# Mutating an antibody Fv against a KTSC domain protein

The starting design was an antibody Fv set against the strands and nearby loops of a KTSC domain-containing protein from Thermodesulfobacteriota. All structures and outcomes here were computed, and none was measured.

Target: MRKYANFHGNSGVSEFLPAEDSITVQFKDDDKLYVYSYAITGKQHVDLMKSFAAAGRGLSTYIAKNKSMLKFSIEF

Starting design: VH: EVQLVQSGAEVKKPGESLKISCKGSGYTDTYYSDGWVRQMPGKGLEWMGIIFANIGYLRYSPSFQGQVTISADKSISTAYLQWSSLKASDTAMYYCARDIRRQGEPPKEIWGQGTMVTVSS VL: DIQMTQSPSTLSASVGDRVTITCRASQSISNSLAWYQQRPGKAPKLLIYKASSLQSGVPSRFSGSGSGTEFTLTISSLQPDDFATYYCQHNGYSSYPHTFGQGTKVEIK

Backbone model:
Amino acid sequence: MRKYANFHGNSGVSEFLPAEDSITVQFKDDDKLYVYSYAITGKQHVDLMKSFAAAGRGLSTYIAKNKSMLKFSIEF
Amino acid sequence: EVQLVQSGAEVKKPGESLKISCKGSGYTDTYYSDGWVRQMPGKGLEWMGIIFANIGYLRYSPSFQGQVTISADKSISTAYLQWSSLKASDTAMYYCARDIRRQGEPPKEIWGQGTMVTVSS
Amino acid sequence: DIQMTQSPSTLSASVGDRVTITCRASQSISNSLAWYQQRPGKAPKLLIYKASSLQSGVPSRFSGSGSGTEFTLTISSLQPDDFATYYCQHNGYSSYPHTFGQGTKVEIK
């Protein structure tokens, strides 16, 4: 897991882990891992989330804005 | 039909290397994690670490960090536990446990039968 | 590290008895707690996840309760197959190691 830079300082995302066909997200104050995958979430969503995660901004806004469309594959 | 099969019992001498395996079968899901648990003779369960190979996730208990290597080959549904130099204190039963999850379903946890490792002169 | 303390360490009970085992975490783990059963010579078996959710295939005489730091496993009417050692474990992904309690051995009287 990589620490999310959180340049705006108000993100609910603490850490993330990109993989070839997924991104795993950990939220602040949450003991679970959320896996967003090409197969379940969709490639376009996953790739945008990876881009926001790497930039350290926009990830939690994107998740909140698209919550009804962002199905996750696995909650651990 | 869904099974998690561990490699056979091992009798070793101190200083030898060892790699034991944990292979899954009977399912098609690609998202799972594998945990390793030690149980010394007559003692309780000790969590060693977890690997989630599909997402590149790996964590060790501090007590086992640097003492063992946890790895996986997801193409054959197999996790590994490895020592570069065994000690007599490594004598124990070693279990693997696989957590297979699908969205919206209860967790499915499968345990291997255990691998007994005996390390003595 | 989060320490998990079980009590009692051993208990003797008769078939039909109500059995209660407690587990205390050294700091809050919310509901990230599992209960396991281990029979002699067998691998552990998951009974309860998320403190109170019954695993598929586990008899309804098993129940779990609690949150935060104090948790309870209850067997409402002990059966012959319930002779085993029971472990609690915290398993939140933000807190490592996923420590087991020291175990509670349930013996037939």
């Amino acid at each position: 897991m990589r620490k999310y830079a959180n340049f705006h300082g108000n993100s609910g995302v603490s850490e993330f882990l990109p993989a070839e066909d997924s991104i795993t997200v950990q939220f602040k104050d949450d003991d679970k891992l959320y896996v967003y995958s090409y197969a379940i979430t969709g490639k376009q969503h996953v790739d945008l989330m990876k881009s926001f995660a790497a930039a350290g901004r926009g990830l939690s806004t994107y998740i909140a804005k698209n919550k009804s469309m962002l199905k996750f594959s696995i909650e651990f | 039909e869904v099974q998690l099969v561990q490699s056979g019992a091992e009798v070793k001498k101190p200083g030898e290397s060892l790699k034991i395996s944990c292979k899954g079968s009977g399912y098609t899901d690609t998202y799972y994690s594998d945990g390793w648990v030690r149980q010394m003779p007559g003692k309780g369960l000790e969590w060693m670490g977890i690997i989630f190979a599909n997402i590149g996730y790996l964590r060790y208990s501090p007590s086992f960090q640097g003492q063992v290597t946890i790895s996986a080959d997801k193409s054959i549904s197999t996790a590994y536990l490895q020592w570069s130099s065994l000690k007599a204190s490594d004598t124990a039963m070693y279990y693997c446990a696989r957590d297979i999850r699908r969205q919206g379903e209860p967790p499915k946890e499968i345990w291997g039968q255990g691998t007994m490792v005996t390390v003595s002169s | 590290d989060i320490q998990m303390t079980q009590s009692p360490s051993t208990l003797s009970a008769s078939v039909g008895d109500r059995v209660t085992i407690t587990c205390r975490a050294s700091q809050s783990i919310s509901n990230s707690l599992a209960w396991y059963q281990q029979r002699p010579g067998k691998a552990p078996k998951l009974l309860i996840y998320k403190a109170s959710s019954l695993q598929s295939g586990v008899p309804s005489r098993f129940s779990g309760s609690g949150s935060g730091t104090e948790f309870t496993l209850t067997i409402s009417s002990l059966q012959p197959d319930d002779f085993a050692t029971y472990y609690c474990q915290h398993n939140g992904y933000s807190s490592y190691p996923h420590t087991f309690g020291q175990g509670t051995k349930v013996e037939i009287k």

Numbering is sequential along each chain. Binder residues are labelled VH or VL, and unlabelled residues belong to the target.

VH Tyr31, VH Ile55 and VH Tyr57 covered a largely hydrophobic surface including Leu17, Leu33, Val35 and Ile74. VH Phe52, VH Asp99, VH Arg101 and VL Tyr93 surrounded the terminal Phe76. Each candidate was built from, and compared with, the best design so far: the template.

## VH tyrosine 32 to leucine

VH Tyr32 only grazed Phe76. All told, the leucine variant was predicted to bind more weakly. It had no reliable pose, and the ring may have been supporting its own loop.

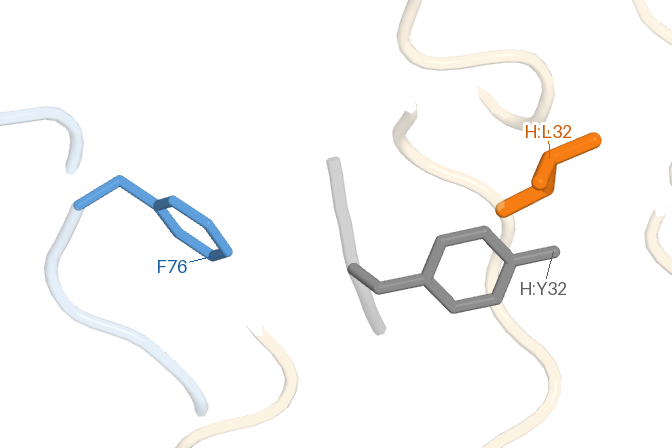
VH tyrosine 32 to leucine near Phe76, with the old side chain gray, the new one orange and target residues blue. Each close-up shows one of several predicted models, with close polar atoms joined by dashes; the discussion ignores those that don't recur across predictions.

## VH serine 33 to glutamate, VL glycine 92 to phenylalanine, VL serine 94 to tyrosine

VH Ser33 brushed Phe76, while VL Gly92 skimmed Asp31 and VL Ser94 rested against it. After these mutations, the Fv was predicted to bind more loosely. Its placement became uncertain, perhaps because three larger side chains crowded the interface.

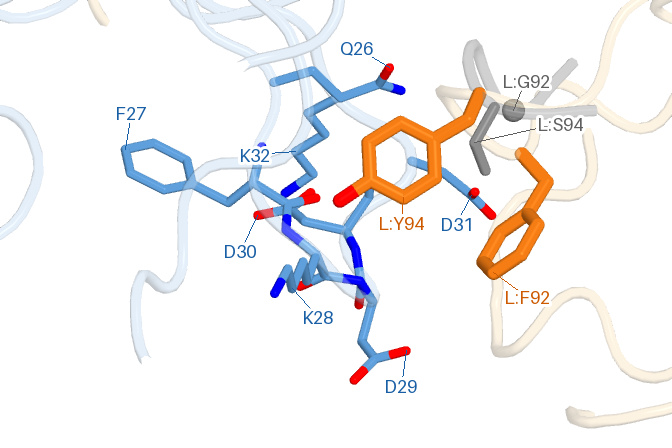
VL serine 94 to tyrosine and VL glycine 92 to phenylalanine beside Asp30, Asp31 and Lys32.

## VH phenylalanine 52 to glutamine

VH Phe52 lay against Phe76. Glutamine here was a probable impairment. No convincing pose emerged, suggesting that a polar amide was a poor partner for the target's ring.

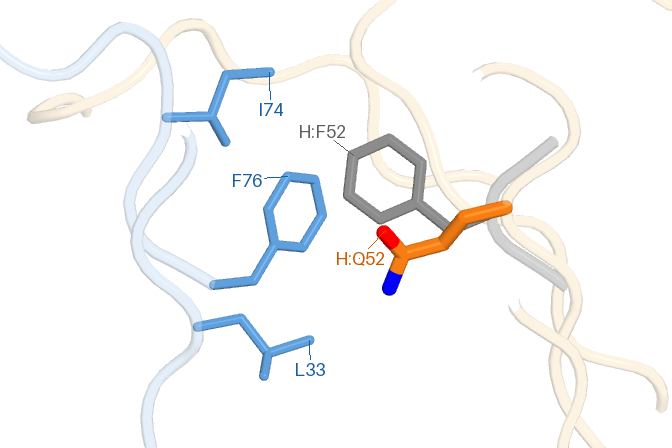
VH phenylalanine 52 to glutamine near Leu33, Ile74 and Phe76.

## VH phenylalanine 52 to leucine, VH arginine 59 to lysine, VL tyrosine 93 to glutamate

VH Phe52 met Phe76, and VH Arg59 grazed Met1 and Glu15. VL Tyr93 covered Leu33 and Phe76 and shared a backbone hydrogen bond with Asp31. Overall, predicted binding was weaker, with no dependable pose. Placing a charge against hydrophobic residues was one plausible cause, though the mutations could not be separated.

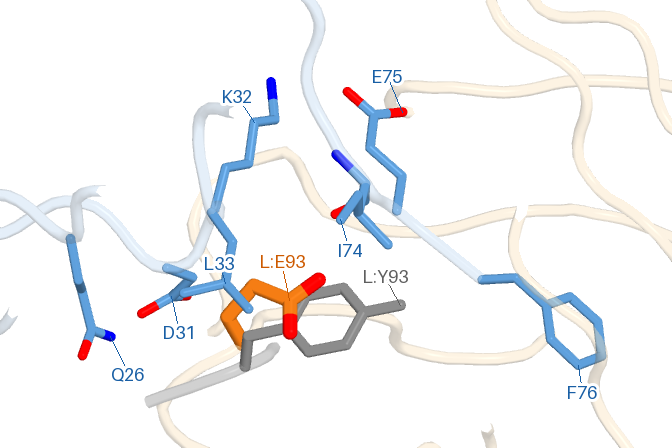
VL tyrosine 93 to glutamate near Asp31, Leu33 and Phe76.

## VH tyrosine 32 to isoleucine, VH aspartate 99 to threonine, VL serine 94 to proline

VH Tyr32 brushed Phe76, VH Asp99 pressed against it, and VL Ser94 contacted Asp31. With these mutations, modelled binding loosened. The complex could not be placed confidently. Losing the tyrosine again, or constraining a loop with proline, may have contributed.

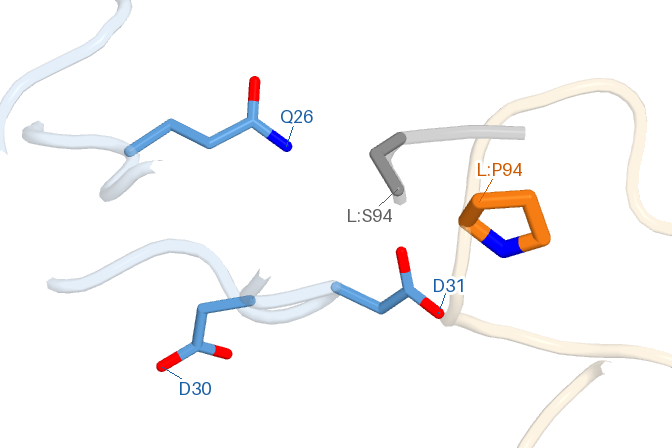
VL serine 94 to proline near Gln26, Asp30 and Asp31.

## VH aspartate 99 to phenylalanine, VL isoleucine 29 to phenylalanine, VL glycine 92 to lysine

VH Asp99 sat against Phe76, and both VL residues lightly touched Asp31. This combination was a probable wash.

Neither phenylalanine found a steady contact, but VL Lys92 settled against the oppositely charged Asp31. VH Tyr31 reached Ser37, and backbone hydrogen bonds formed with Ile74 and Phe72. Meanwhile VH Phe52 left Phe76 and VL Tyr93 lost its bond to Asp31, so gains and losses may have cancelled.

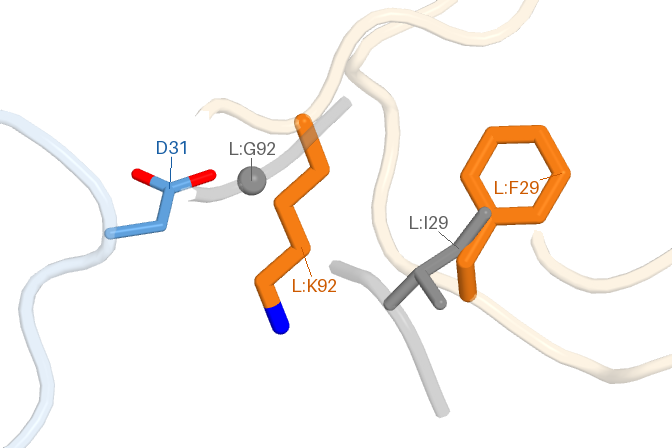
VL glycine 92 to lysine and VL isoleucine 29 to phenylalanine with Asp31.

## VH tyrosine 31 to asparagine, VH tyrosine 57 to aspartate, VL glycine 92 to aspartate

VH Tyr31 covered Val35 and Ile74, VH Tyr57 covered Met1, Leu17 and Leu33, and VL Gly92 skimmed Asp31. All told, this candidate was expected to bind more weakly. It lacked a reliable pose, plausibly because two rings left hydrophobic patches while a negative charge arrived near Asp31.

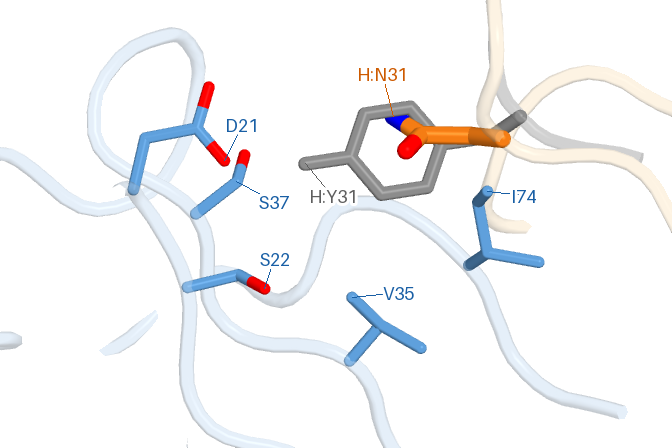
VH tyrosine 31 to asparagine near Val35, Ser37 and Ile74.

## VH glycine 56 to leucine

VH Gly56 made glancing contact with Leu17. After the mutation, the Fv was expected to hold the target more loosely. The pose was uncertain, perhaps because the loop needed glycine's backbone freedom.

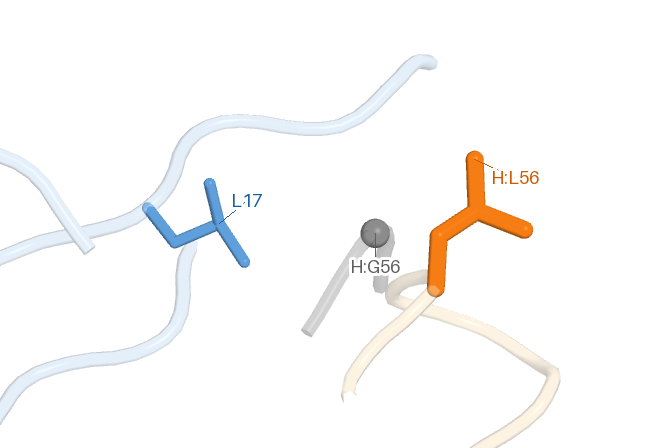
VH glycine 56 to leucine beside Leu17.

## VH arginine 59 to valine

VH Arg59 just reached Met1 and Glu15. Valine proved a probable impairment, leaving no trustworthy pose. Arginine's length or charge may have mattered more than its light contacts implied.

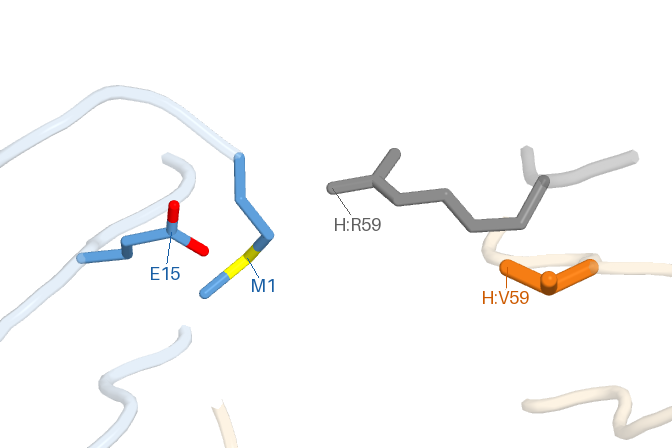
VH arginine 59 to valine near Met1 and Glu15.

## VH glutamine 103 to proline

VH Gln103 hydrogen-bonded to the backbone of Phe72. On balance, the proline variant was predicted to bind more weakly. No clear pose remained. Proline cannot donate a hydrogen bond and may also have bent the loop.

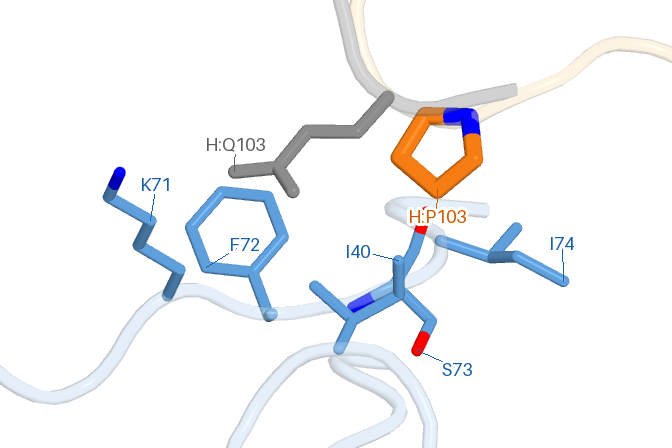
VH glutamine 103 to proline near Ile40, Phe72 and Ile74.

## VL tyrosine 96 to leucine

VL Tyr96 had no steady contact with the target. After this mutation, the Fv was predicted to bind tighter, and the candidate became the template.

VL Leu96 made no lasting contact either, but the pose shifted. VH Tyr31 gained a hydrogen bond to Asp21 and packing with Ser37 and Phe72. VL Lys50 moved away from the like-charged Lys32, while VH Phe52 and VH Arg101 left Phe76. The benefit was presumably indirect, with the smaller side chain letting the Fv reseat.

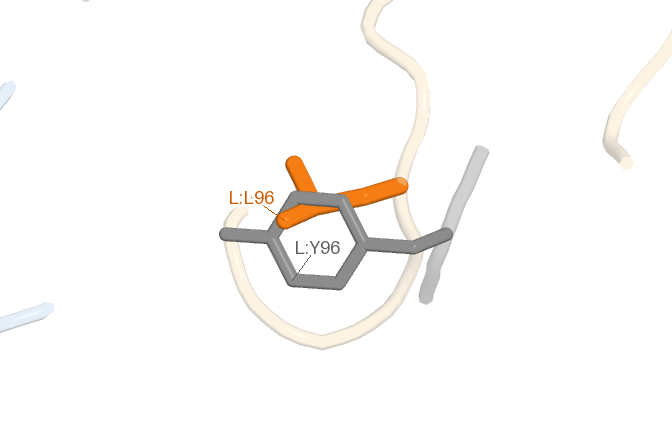
VL tyrosine 96 to leucine, with no target residue close enough to draw.

## VH tyrosine 57 to valine

VH Tyr57 spanned Met1, Leu17 and Leu33. Valine was a probable impairment, and a large one. No credible pose survived. Although hydrophobic, valine was probably too short to cover that patch.

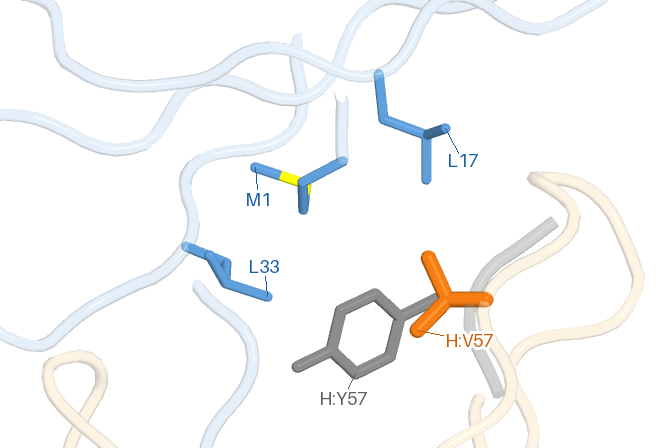
VH tyrosine 57 to valine near Met1, Leu17 and Leu33.

## VH asparagine 54 to aspartate

VH Asn54 brushed Ala19, Asp21 and Ser22. All told, predicted binding was about the same, and the template stayed.

VH Asp54 still grazed Ala19 and Ser22. VL Tyr93 gained Glu75, but hydrogen bonds to Asp21, Ser73 and Glu75 disappeared, and VL Lys50 approached Lys32 again. This peripheral position apparently tolerated the charge.

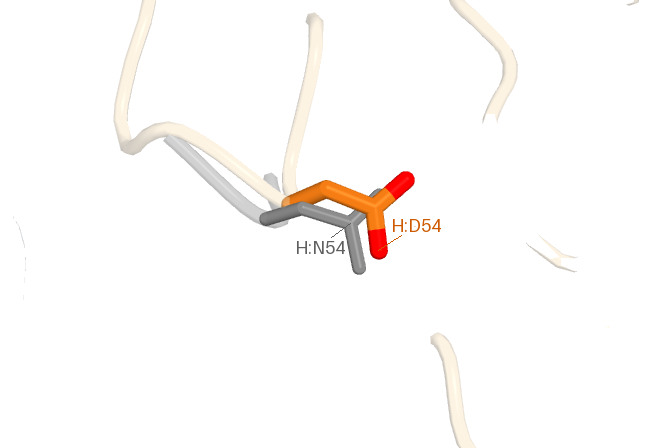
VH asparagine 54 to aspartate, with no target residue in drawing range.

## VL glutamine 55 to tyrosine

VL Gln55 made no persistent contact with the target. With tyrosine, the Fv was expected to bind tighter, and this became the template.

VL Tyr55 also lacked a steady contact. VH Arg101 and VL Tyr93 gained packing on Phe76 as VH Trp47 lost it, and VH Tyr31 released Asp21 and Ser37. These exchanges did not clearly explain the gain.

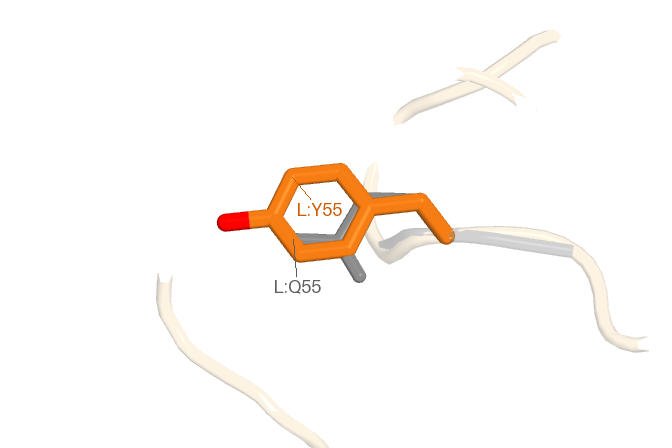
VL glutamine 55 to tyrosine, with no target residue near enough to show.

## VH phenylalanine 52 to leucine, VH aspartate 99 to glycine, VL isoleucine 29 to valine

By now neither VH residue touched the target steadily, and VL Ile29 grazed Asp31. The trio was a probable improvement, and a large one, giving a new template.

VH Leu52 nestled against Phe76, VH Gly99 brushed it, and VL Val29 still skimmed Asp31. VH Arg101 added packing on Glu75, and VH Gln103 reached Ile40. Smaller side chains may have made room around Phe76. No single mutation could take the credit, and VH Leu52 had earlier appeared in a losing combination.

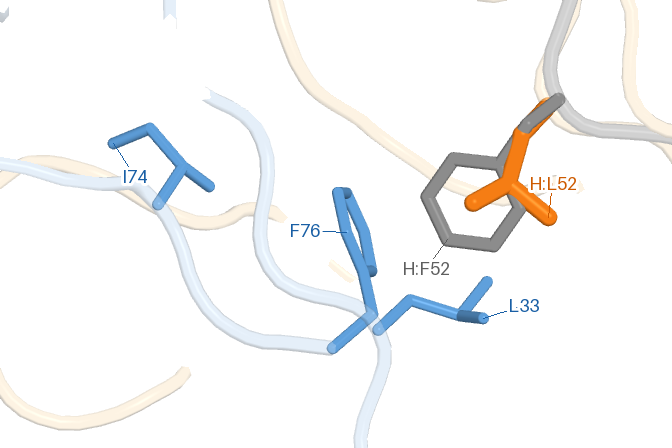
VH phenylalanine 52 to leucine near Leu33, Ile74 and Phe76.

## VH arginine 59 to tyrosine

VH Arg59 now grazed only Met1. Overall, the tyrosine variant was predicted to bind far more weakly. VH Tyr59 found no steady contact, VH Tyr31 lost Phe76, and VH Gln103 lost Ile40. Arginine may have helped hold the pose indirectly.

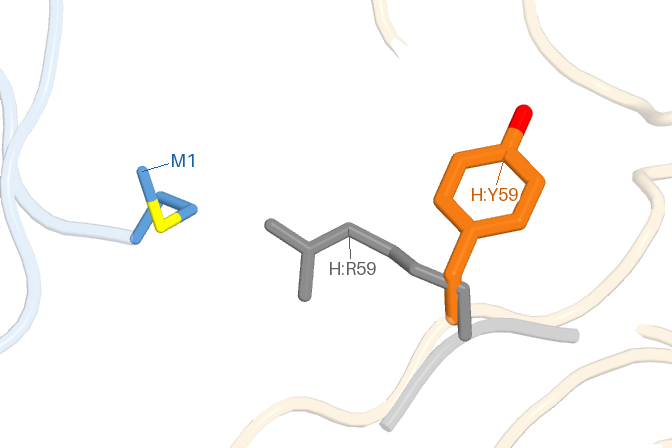
VH arginine 59 to tyrosine near Met1.

## What this target wants

The best design carried VH Leu52, VH Gly99, VL Val29, VL Tyr55 and VL Leu96. It had a confidently modelled interface and was predicted to bind far better than the start.

Final design: VH: EVQLVQSGAEVKKPGESLKISCKGSGYTDTYYSDGWVRQMPGKGLEWMGIILANIGYLRYSPSFQGQVTISADKSISTAYLQWSSLKASDTAMYYCARGIRRQGEPPKEIWGQGTMVTVSS VL: DIQMTQSPSTLSASVGDRVTITCRASQSVSNSLAWYQQRPGKAPKLLIYKASSLYSGVPSRFSGSGSGTEFTLTISSLQPDDFATYYCQHNGYSSLPHTFGQGTKVEIK

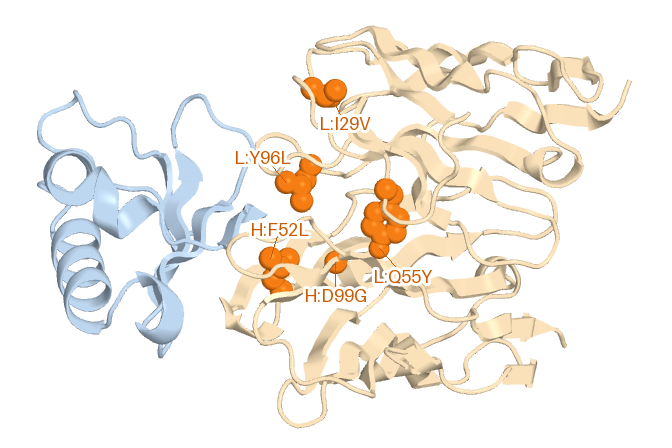
The final complex, with the target pale blue, the binder pale orange and mutated side chains as orange spheres.

The predictions favored enclosing Phe76 with VH Tyr31, VH Ser33, VH Leu52, VH Arg101 and VL Tyr93, with glycine at VH position 99 as part of that arrangement. They favored a large aromatic at VH position 57 over Met1, Leu17 and Leu33, alongside hydrophobic VH Ile55 on Thr24 and Val35.

Around that core, VH Arg101 bonded to the Glu75 backbone, VH Gln103 lay on Ile40 and Phe72, and VL Ser32, VL Tyr93 and VL Ser94 held Asp31. Away from direct contact, the predictions preferred VL Leu96 and VL Tyr55.

They argued against polar replacements over the hydrophobic patches, shrinking VH Tyr57, and proline at VH position 103. They also favored keeping VH Tyr32, VH Gly56 and VH Arg59, despite how lightly those touched the target.